Engineer: The target is a tetratricopeptide repeat protein from Neisseriales, possibly just one domain of it: MEVFAAFAASLGLMVSYYLMRRLWRQLRYVKPRDRGIDPVGEAEVFLAYGKVSEAVRVLKATVREEPDNLPAKITLLRAYSHSGDSKAYSLLARDVESRLQGQPVWKTIQQHGRELDPTNPLFNR

The starting nanobody, numbered sequentially along its chain, is: QVQLVESGGGLVQAEGSLRLSCLVSGDIFSSYMIGWYRQAPGKQREFVARINSNGDTSYADSVRGRFTISKDNSKKTLYLQMGSLQPEDTAVYYCRLFGFDGYWGQGTQVTVSS

This is the structural model for those sequences.
């Protein structure tokens, strides 16, 4: 009797966790206020044409309006890596470290960070 | 499509000078940080000098005061003026366009004889 109750409770917790995890993943894919132009895509076009200053302008505005827009912040790091704005790069990398640590893109950010700001512990740990 | 073509390498006596050039094909030249790396036989590739899109320069300690990096945006050309050359400066010198989508040149050999 107690064995069946413990098994049922464990199964219920696993199902609840699974459903919450699925809902959480769906919520992460919903962009707030996605009713118009894709500013990250626009910035990527600017970068493809070598217009780094224009890309930075669009991405800084996007990050200000959407502080949790991680794709915008990663694209902004890409823009700074090309212009060699080492101070801006390092500040933004510090801001995103906790969310990107352990992902492949973080190793790329660290690699280019070592080229831009070689003594910064952020890129050497 | 971006290509980097180094030139100006060669054989030079110690205490001599050389000027390296790197011609960049593409409109990204003025907006990208660009620089020089070198690799001596049996050693790892090492940083030499760089210049960012704002004109800020940085040098490795081993070349500071002897080498000068510069660029000409109208000619899409990066330069490295190397002075007071020593045998330990012997290496293949590579042009580098920095960043996530960066590029490397094929390299040019610099040989400094004693």
């Amino acid at each position: 009797m107690e064995v069946f109750a413990a098994f049922a409770a464990s199964l219920g917790l696993m199902v609840s966790y699974y459903l919450m995890r699925r809902l959480w993943r769906q919520l992460r894919y919903v962009k707030p206020r996605d009713r118009g132009i894709d500013p990250v895509g626009e910035a990527e076009v600017f970068l493809a044409y070598g217009k780094v200053s224009e890309a930075v302008r669009v991405l800084k505005a996007t990050v200000r309006e959407e502080p949790d827009n991680l794709p915008a912040k990663i694209t902004l790091l890409r823009a700074y890596s090309h212009s060699g704005d080492s101070k801006a790069y390092s500040l933004l990398a510090r801001d995103v470290e906790s969310r990107l640590q352990g992902q492949p893109v973080w190793k790329t950010i660290q690699q280019h960070g070592r080229e831009l700001d070689p003594t910064n512990p952020l890129f050497n740990r | 499509q971006v290509q980097l073509v180094e030139s100006g390498g060669g054989l030079v006596q110690a205490e001599g000078s050389l000027r390296l050039s790197c011609l960049v094909s593409g409109d990204i030249f003025s907006s990208y940080m660009i620089g020089w790396y070198r690799q001596a036989p049996g050693k790892q590739r090492e940083f030499v000098a760089r210049i960012n899109s704002n004109g800020d320069t940085s040098y490795a300690d081993s070349v500071r005061g002897r080498f000068t990096i510069s660029k000409d945006n109208s000619k899409k050309t990066l330069y490295l003026q190397m002075g007071s050359l020593q045998p330990e400066d012997t290496a293949v010198y590579y042009c580098r366009l920095f960043g996530f989508d960066g590029y490397w040149g094929q390299g040019t050999q610099v040989t400094v004889s004693s």

Analyst: Every structure and every change in binding here comes from a computational model, not from measurement.

Engineer: What happens when the nanobody takes M33F, S53A and D101E together?

Analyst: Predicted affinity is far lower. In the parent sequence, M33 in CDR1 and S53 in CDR2 hydrogen-bond to the backbone of the target's H82 and S83, respectively, while D101 in CDR3 forms a salt bridge with target R78. Glutamate keeps that charge but reaches farther, phenylalanine adds rigid bulk, and alanine lacks a hydroxyl. The variant has no reliable pose, and no single mutation can be blamed.

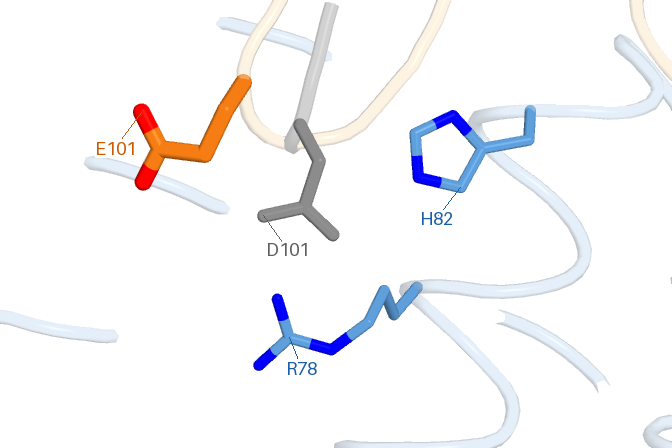
D101E is laid onto the parent's pose near target R78 and H82, with the old side chain gray, the new one orange and target residues blue. The close-ups each come from a single predicted structure, whose polar contacts are dashed; some don't hold up in repeat predictions, and the text doesn't count them.

Engineer: How about Y32V, N52K and G102Y?

Analyst: That combination brings a large predicted loss. The binder's Y32 hydrogen-bonds to and rests against target H82, its N52 bonds to the backbone of target G84, and its G102 only grazes H82. Valine cannot make a side-chain hydrogen bond, and lysine and tyrosine need more room than the residues they replace. Any of these might matter, but the model cannot place the variant with confidence.

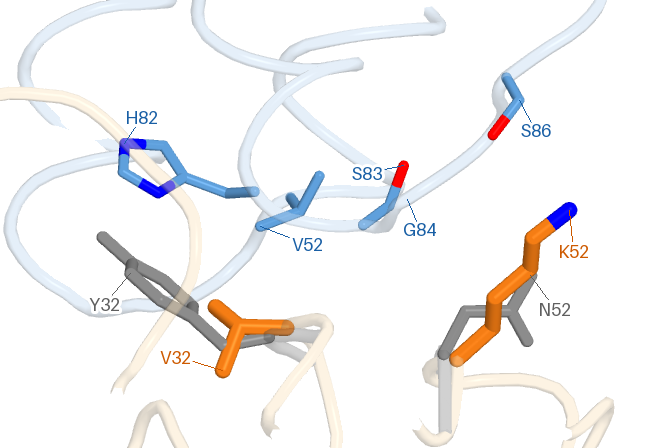
Y32V and N52K are overlaid on the parent's pose beside target V52, H82 and G84.

Engineer: What does F98I do alone?

Analyst: It underperforms badly in silico. F98, in CDR3, lies against target E115 and hydrogen-bonds to H82 through its backbone. Isoleucine is still hydrophobic, but it branches close to the main chain and may shift the loop in this sequence. With no dependable pose, that remains a guess.

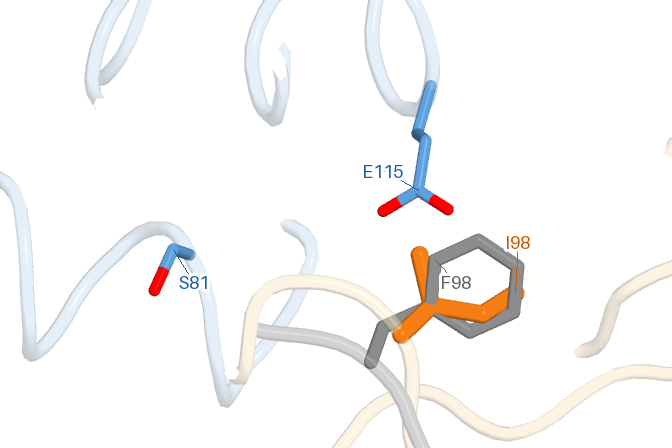
F98I is superimposed on the parent's pose near target S81 and E115.

Engineer: And N52S with D56N and D101N?

Analyst: The variant is less likely to bind, by the model, and its placement is uncertain. Asparagine at binder position 101 lacks the charge that paired with target R78, and serine at 52 may be too short to bond to G84. D56, in CDR2, had no lasting contact. The first two mutations are the likelier causes, though this variant cannot separate them.

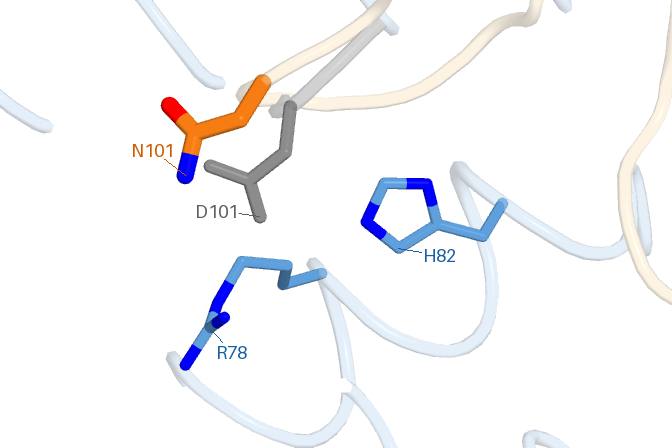
D101N is shown with target R78 and H82.

Engineer: Suppose the mutations are Y32F, F98R and F100I.

Analyst: They are expected to reduce affinity sharply. The binder's F100, in CDR3, nestles among the target's L77, R78, S81, Y89, T108, I109 and H112, and isoleucine would probably fill that pocket less well. Y32F also removes the hydroxyl available to target H82, while F98R puts a charge where a ring met E115. No clear pose emerges to tell these effects apart.

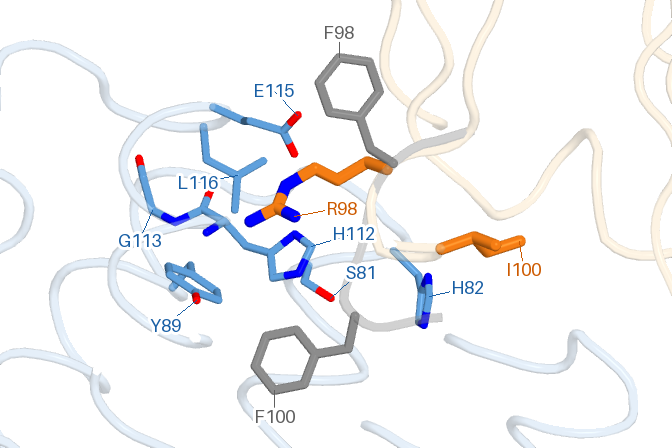
F100I and F98R are set on the parent's pose among target S81, Y89, H112 and E115.

Engineer: How does I28Y fare?

Analyst: Its predicted affinity is much lower. I28, in CDR1, sits against the target's loop residue G50. Glycine has no side chain, so that contact runs close to the target backbone, where a long, rigid tyrosine may not fit. The variant yields no trustworthy pose to check this against.

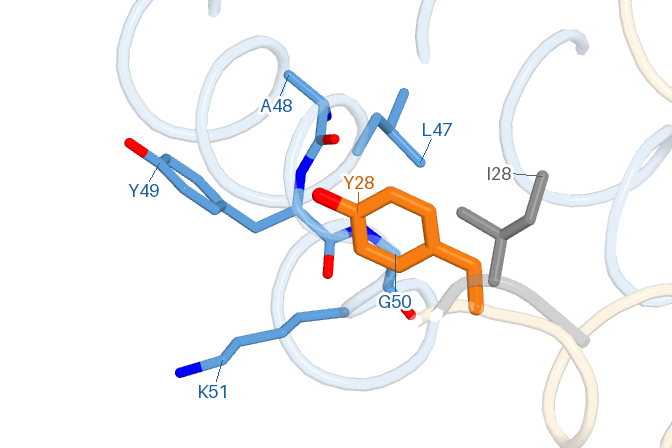
I28Y is laid onto the parent's pose near target A48, Y49 and G50.

Engineer: What about F100T?

Analyst: The predicted loss is large, and the model settles on no binding arrangement. This isolates the binder position that reaches into the pocket between the target's helices. Small, polar threonine cannot span the space from L77 to Y89 and I109 as a phenyl ring does, so lost packing is the likely reason.

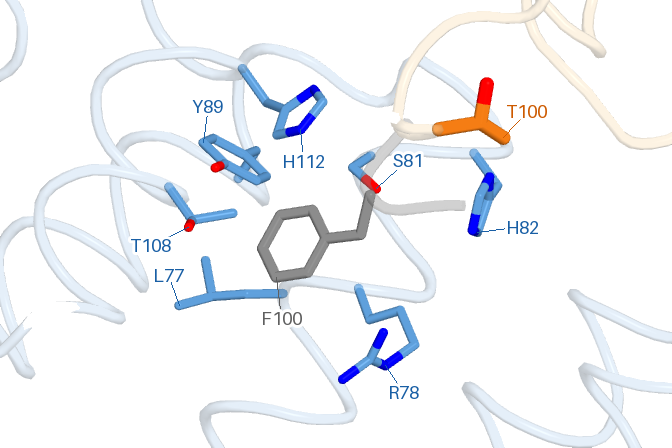
F100T is overlaid on the parent's pose amid target L77, R78, Y89 and H112.

Engineer: And Y32L?

Analyst: It is far less likely to bind, by the model. Leucine cannot reproduce the tyrosine's hydrogen bond to target H82, and its branched shape may sit poorly against the histidine ring. Valine and phenylalanine also appeared here in losing variants, so a purely nonpolar side chain may be unsuitable. There is no firm pose to confirm it.

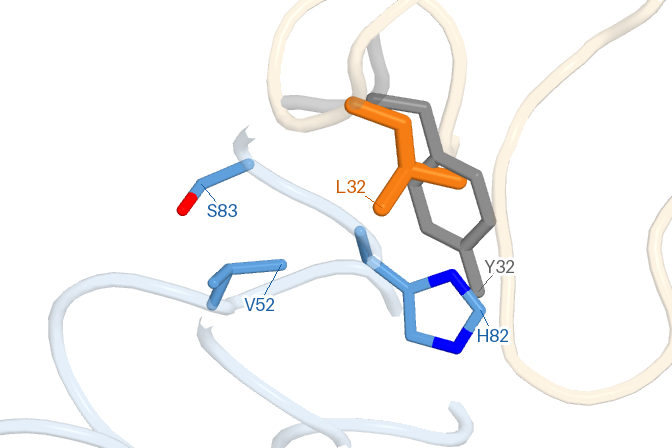
Y32L is placed on the parent's pose beside target V52, H82 and S83.

Engineer: What comes of R50K, N54S and S58A, all in CDR2?

Analyst: This variant strongly outperforms the parent sequence in silico and takes its place, with all three mutations carried forward. The binder's K50 keeps the hydrogen bonds that R50 made to the backbone of target E115 and L116, although it no longer packs against L116. Lysine's compact positive tip plausibly suits the carbonyls at that helix end. Positions 54 and 58 make no consistent target contact before or after. The contacts do not explain so large a gain, and the credit belongs to the set.

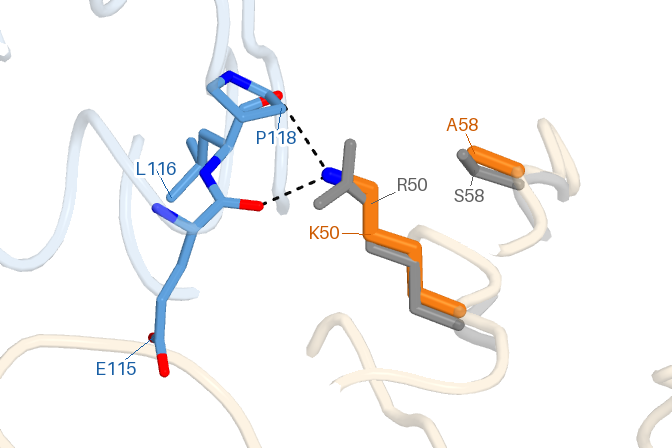
R50K and S58A are shown with target E115, L116 and P118.

Engineer: On that background, what does G99L do?

Analyst: It is expected to reduce affinity greatly. G99, in CDR3, only brushes the target's S81, H82 and H112, but light contact need not mean spare room. Leucine could crowd those residues or restrict the bend that presents the binder's F100. The modelled complex is too uncertain to say which.

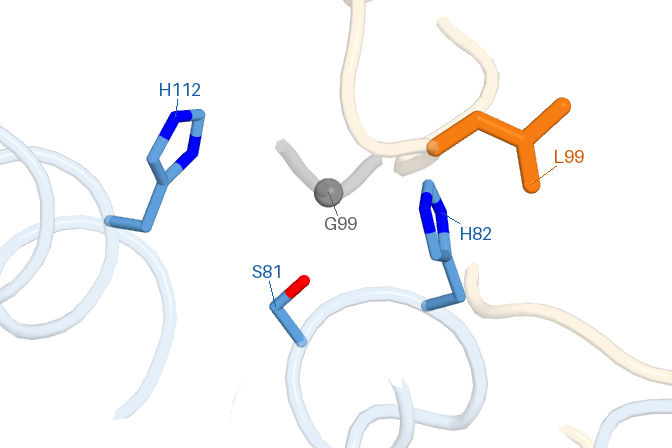
G99L is superimposed on the parent's pose near target S81, H82 and H112.

Engineer: What about N52S by itself?

Analyst: Predicted affinity is lower. The binder's serine still touches target G84, but the asparagine's hydrogen bond to that residue's backbone is gone. The longer amide apparently reaches a partner that the short hydroxyl cannot, which also fits the earlier variant containing N52S.

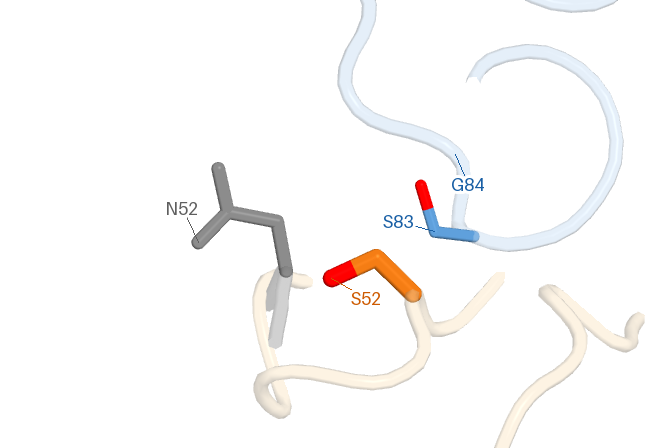
N52S is shown next to target S83 and G84.

Engineer: How does R96H turn out?

Analyst: It gives a steep predicted loss. R96, in CDR3, forms a salt bridge with target E115. Histidine is shorter and mostly uncharged at neutral pH, so it probably cannot sustain that pairing. The variant has no convincing pose.

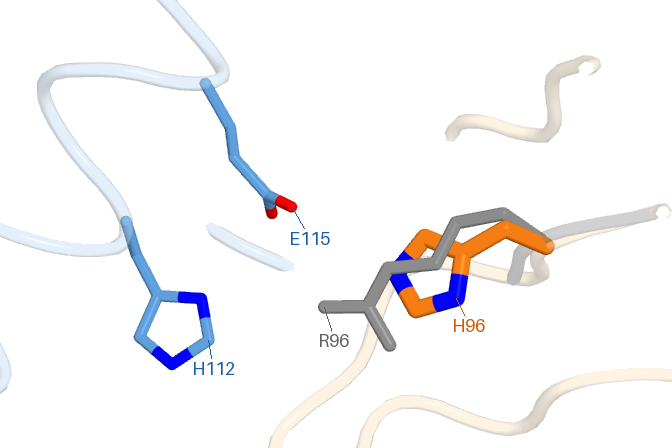
R96H is laid onto the parent's pose near target H112 and E115.

Engineer: And S53G?

Analyst: That variant underperforms in silico. The binder's S53 packs against target S83 and hydrogen-bonds to its backbone, whereas glycine holds no stable contact. Elsewhere, binder M33 and K50 lose contacts with target L116, and N52 loses its bond to G84. Removing the hydroxyl and adding flexibility may loosen CDR2 and its neighbors together.

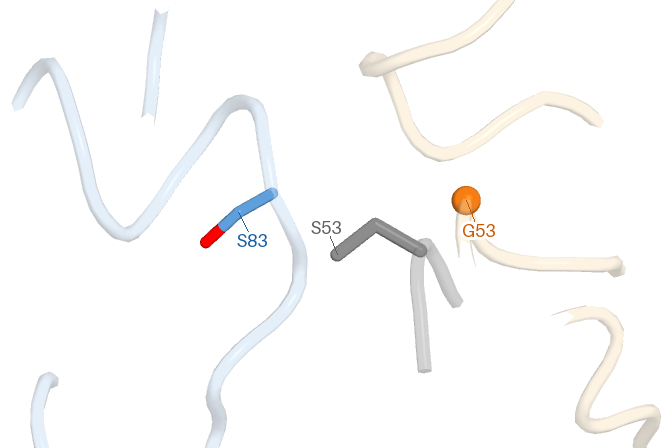
S53G is shown beside target S83.

Engineer: What is the effect of Y32R?

Analyst: Predicted affinity is higher, so Y32R joins the parent sequence. By this point the binder's tyrosine packs against target V52 and H82 without its original hydrogen bond, and arginine keeps only the H82 contact. Binder F98 also loses its backbone bond to H82, and F100 its contact with target T108. Those losses cannot account for a gain. A long chain with a polar tip may suit this spot better than leucine, though leucine was tried in a different background.

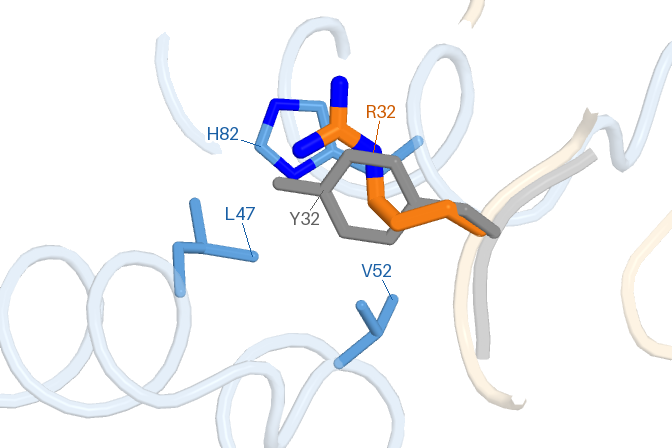
Y32R is shown with target L47, V52 and H82.

Engineer: What happens with G99Y?

Analyst: Binding becomes much less likely, by the model. In the current parent sequence, the backbone of binder G99 hydrogen-bonds to target H112, and the tyrosine variant cannot be positioned reliably. Together with G99L, this suggests that the loop lies too close to the target, or bends too tightly, to accept a bulky side chain.

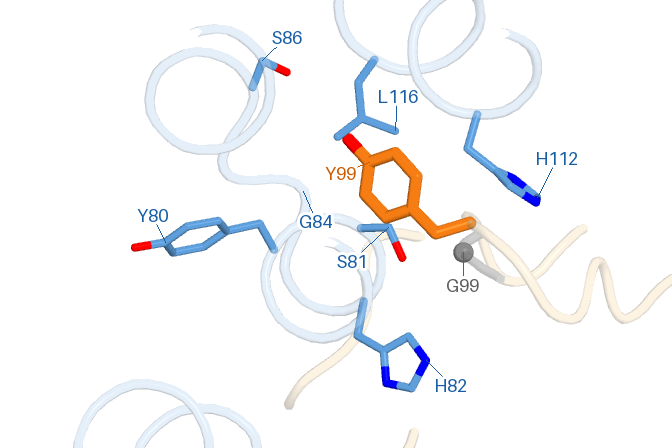
G99Y is overlaid on the parent's pose among target S81, H82, H112 and L116.

Engineer: What does F98I do in the present parent sequence?

Analyst: Here it is expected to enhance affinity, and it is kept. Isoleucine packs against target E115, as phenylalanine did. Binder F100 gains a backbone bond to target H82 and recovers T108, while D101 packs against H82 again. In exchange, F100 leaves target L77, G99 loses its bond to H112, and M33 leaves L116. CDR3 seems to reseat around the smaller residue. The same mutation gave a large predicted loss in the starting sequence, so its effect appears to depend on the intervening changes in CDR1, CDR2 or both.

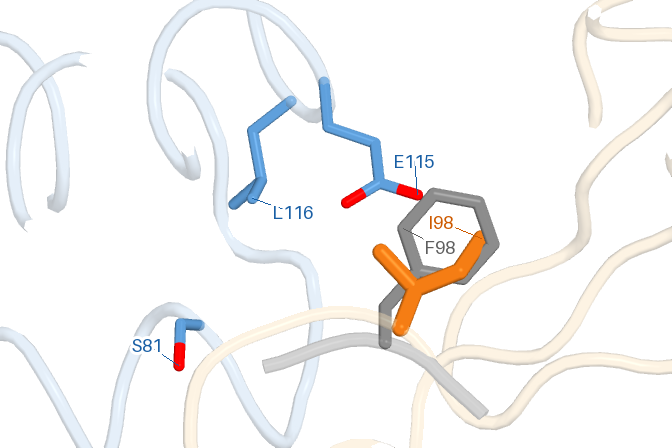
F98I is shown near target S81, E115 and L116.

Engineer: Which design is best overall?

Analyst: The one carrying Y32R, R50K, N54S, S58A and F98I. Its predicted affinity is far higher than that of the starting nanobody, and its interface is modelled with confidence: QVQLVESGGGLVQAEGSLRLSCLVSGDIFSSRMIGWYRQAPGKQREFVAKINSSGDTAYADSVRGRFTISKDNSKKTLYLQMGSLQPEDTAVYYCRLIGFDGYWGQGTQVTVSS

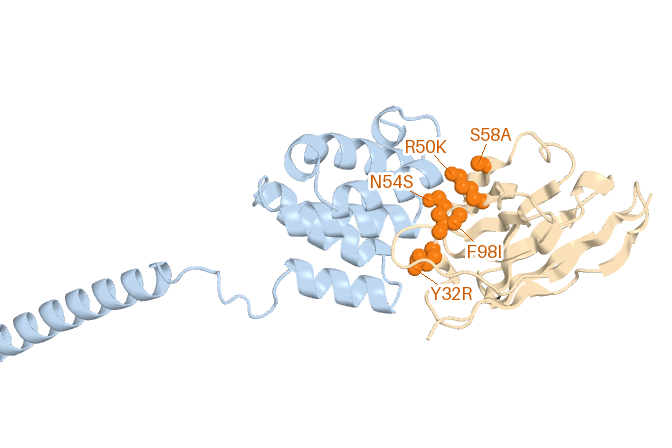
The whole final complex has the target in pale blue, the binder in pale orange and the side chains that differ from the start as orange spheres.

Engineer: So what does this target want from a binder?

Analyst: The predictions favor a large hydrophobic ring at binder position 100, filling the pocket around target Y89, I109 and H112, with glycine just before it. They favor complementary charges on either side: R96 for target E115, which framework Y37 also hydrogen-bonds to, and D101 for target R78, although D101 was only changed alongside other residues.

Exposed target backbone suits polar side chains of the proper reach, with binder S31 at G50, K50 at E115 and L116, N52 at G84 and S53 at S83. Binder M33 adds a main-chain bond to target H82, and I28 lies against target G50. Arginine at binder position 32 and isoleucine at 98 are favored with the revised CDR2, but isoleucine there is disfavored in the starting sequence.

The predictions argue against bulk at binder position 99, tyrosine at 28, leucine at 32, histidine at 96 and a small polar residue at 100, and against shortening the side chains at 52 or 53.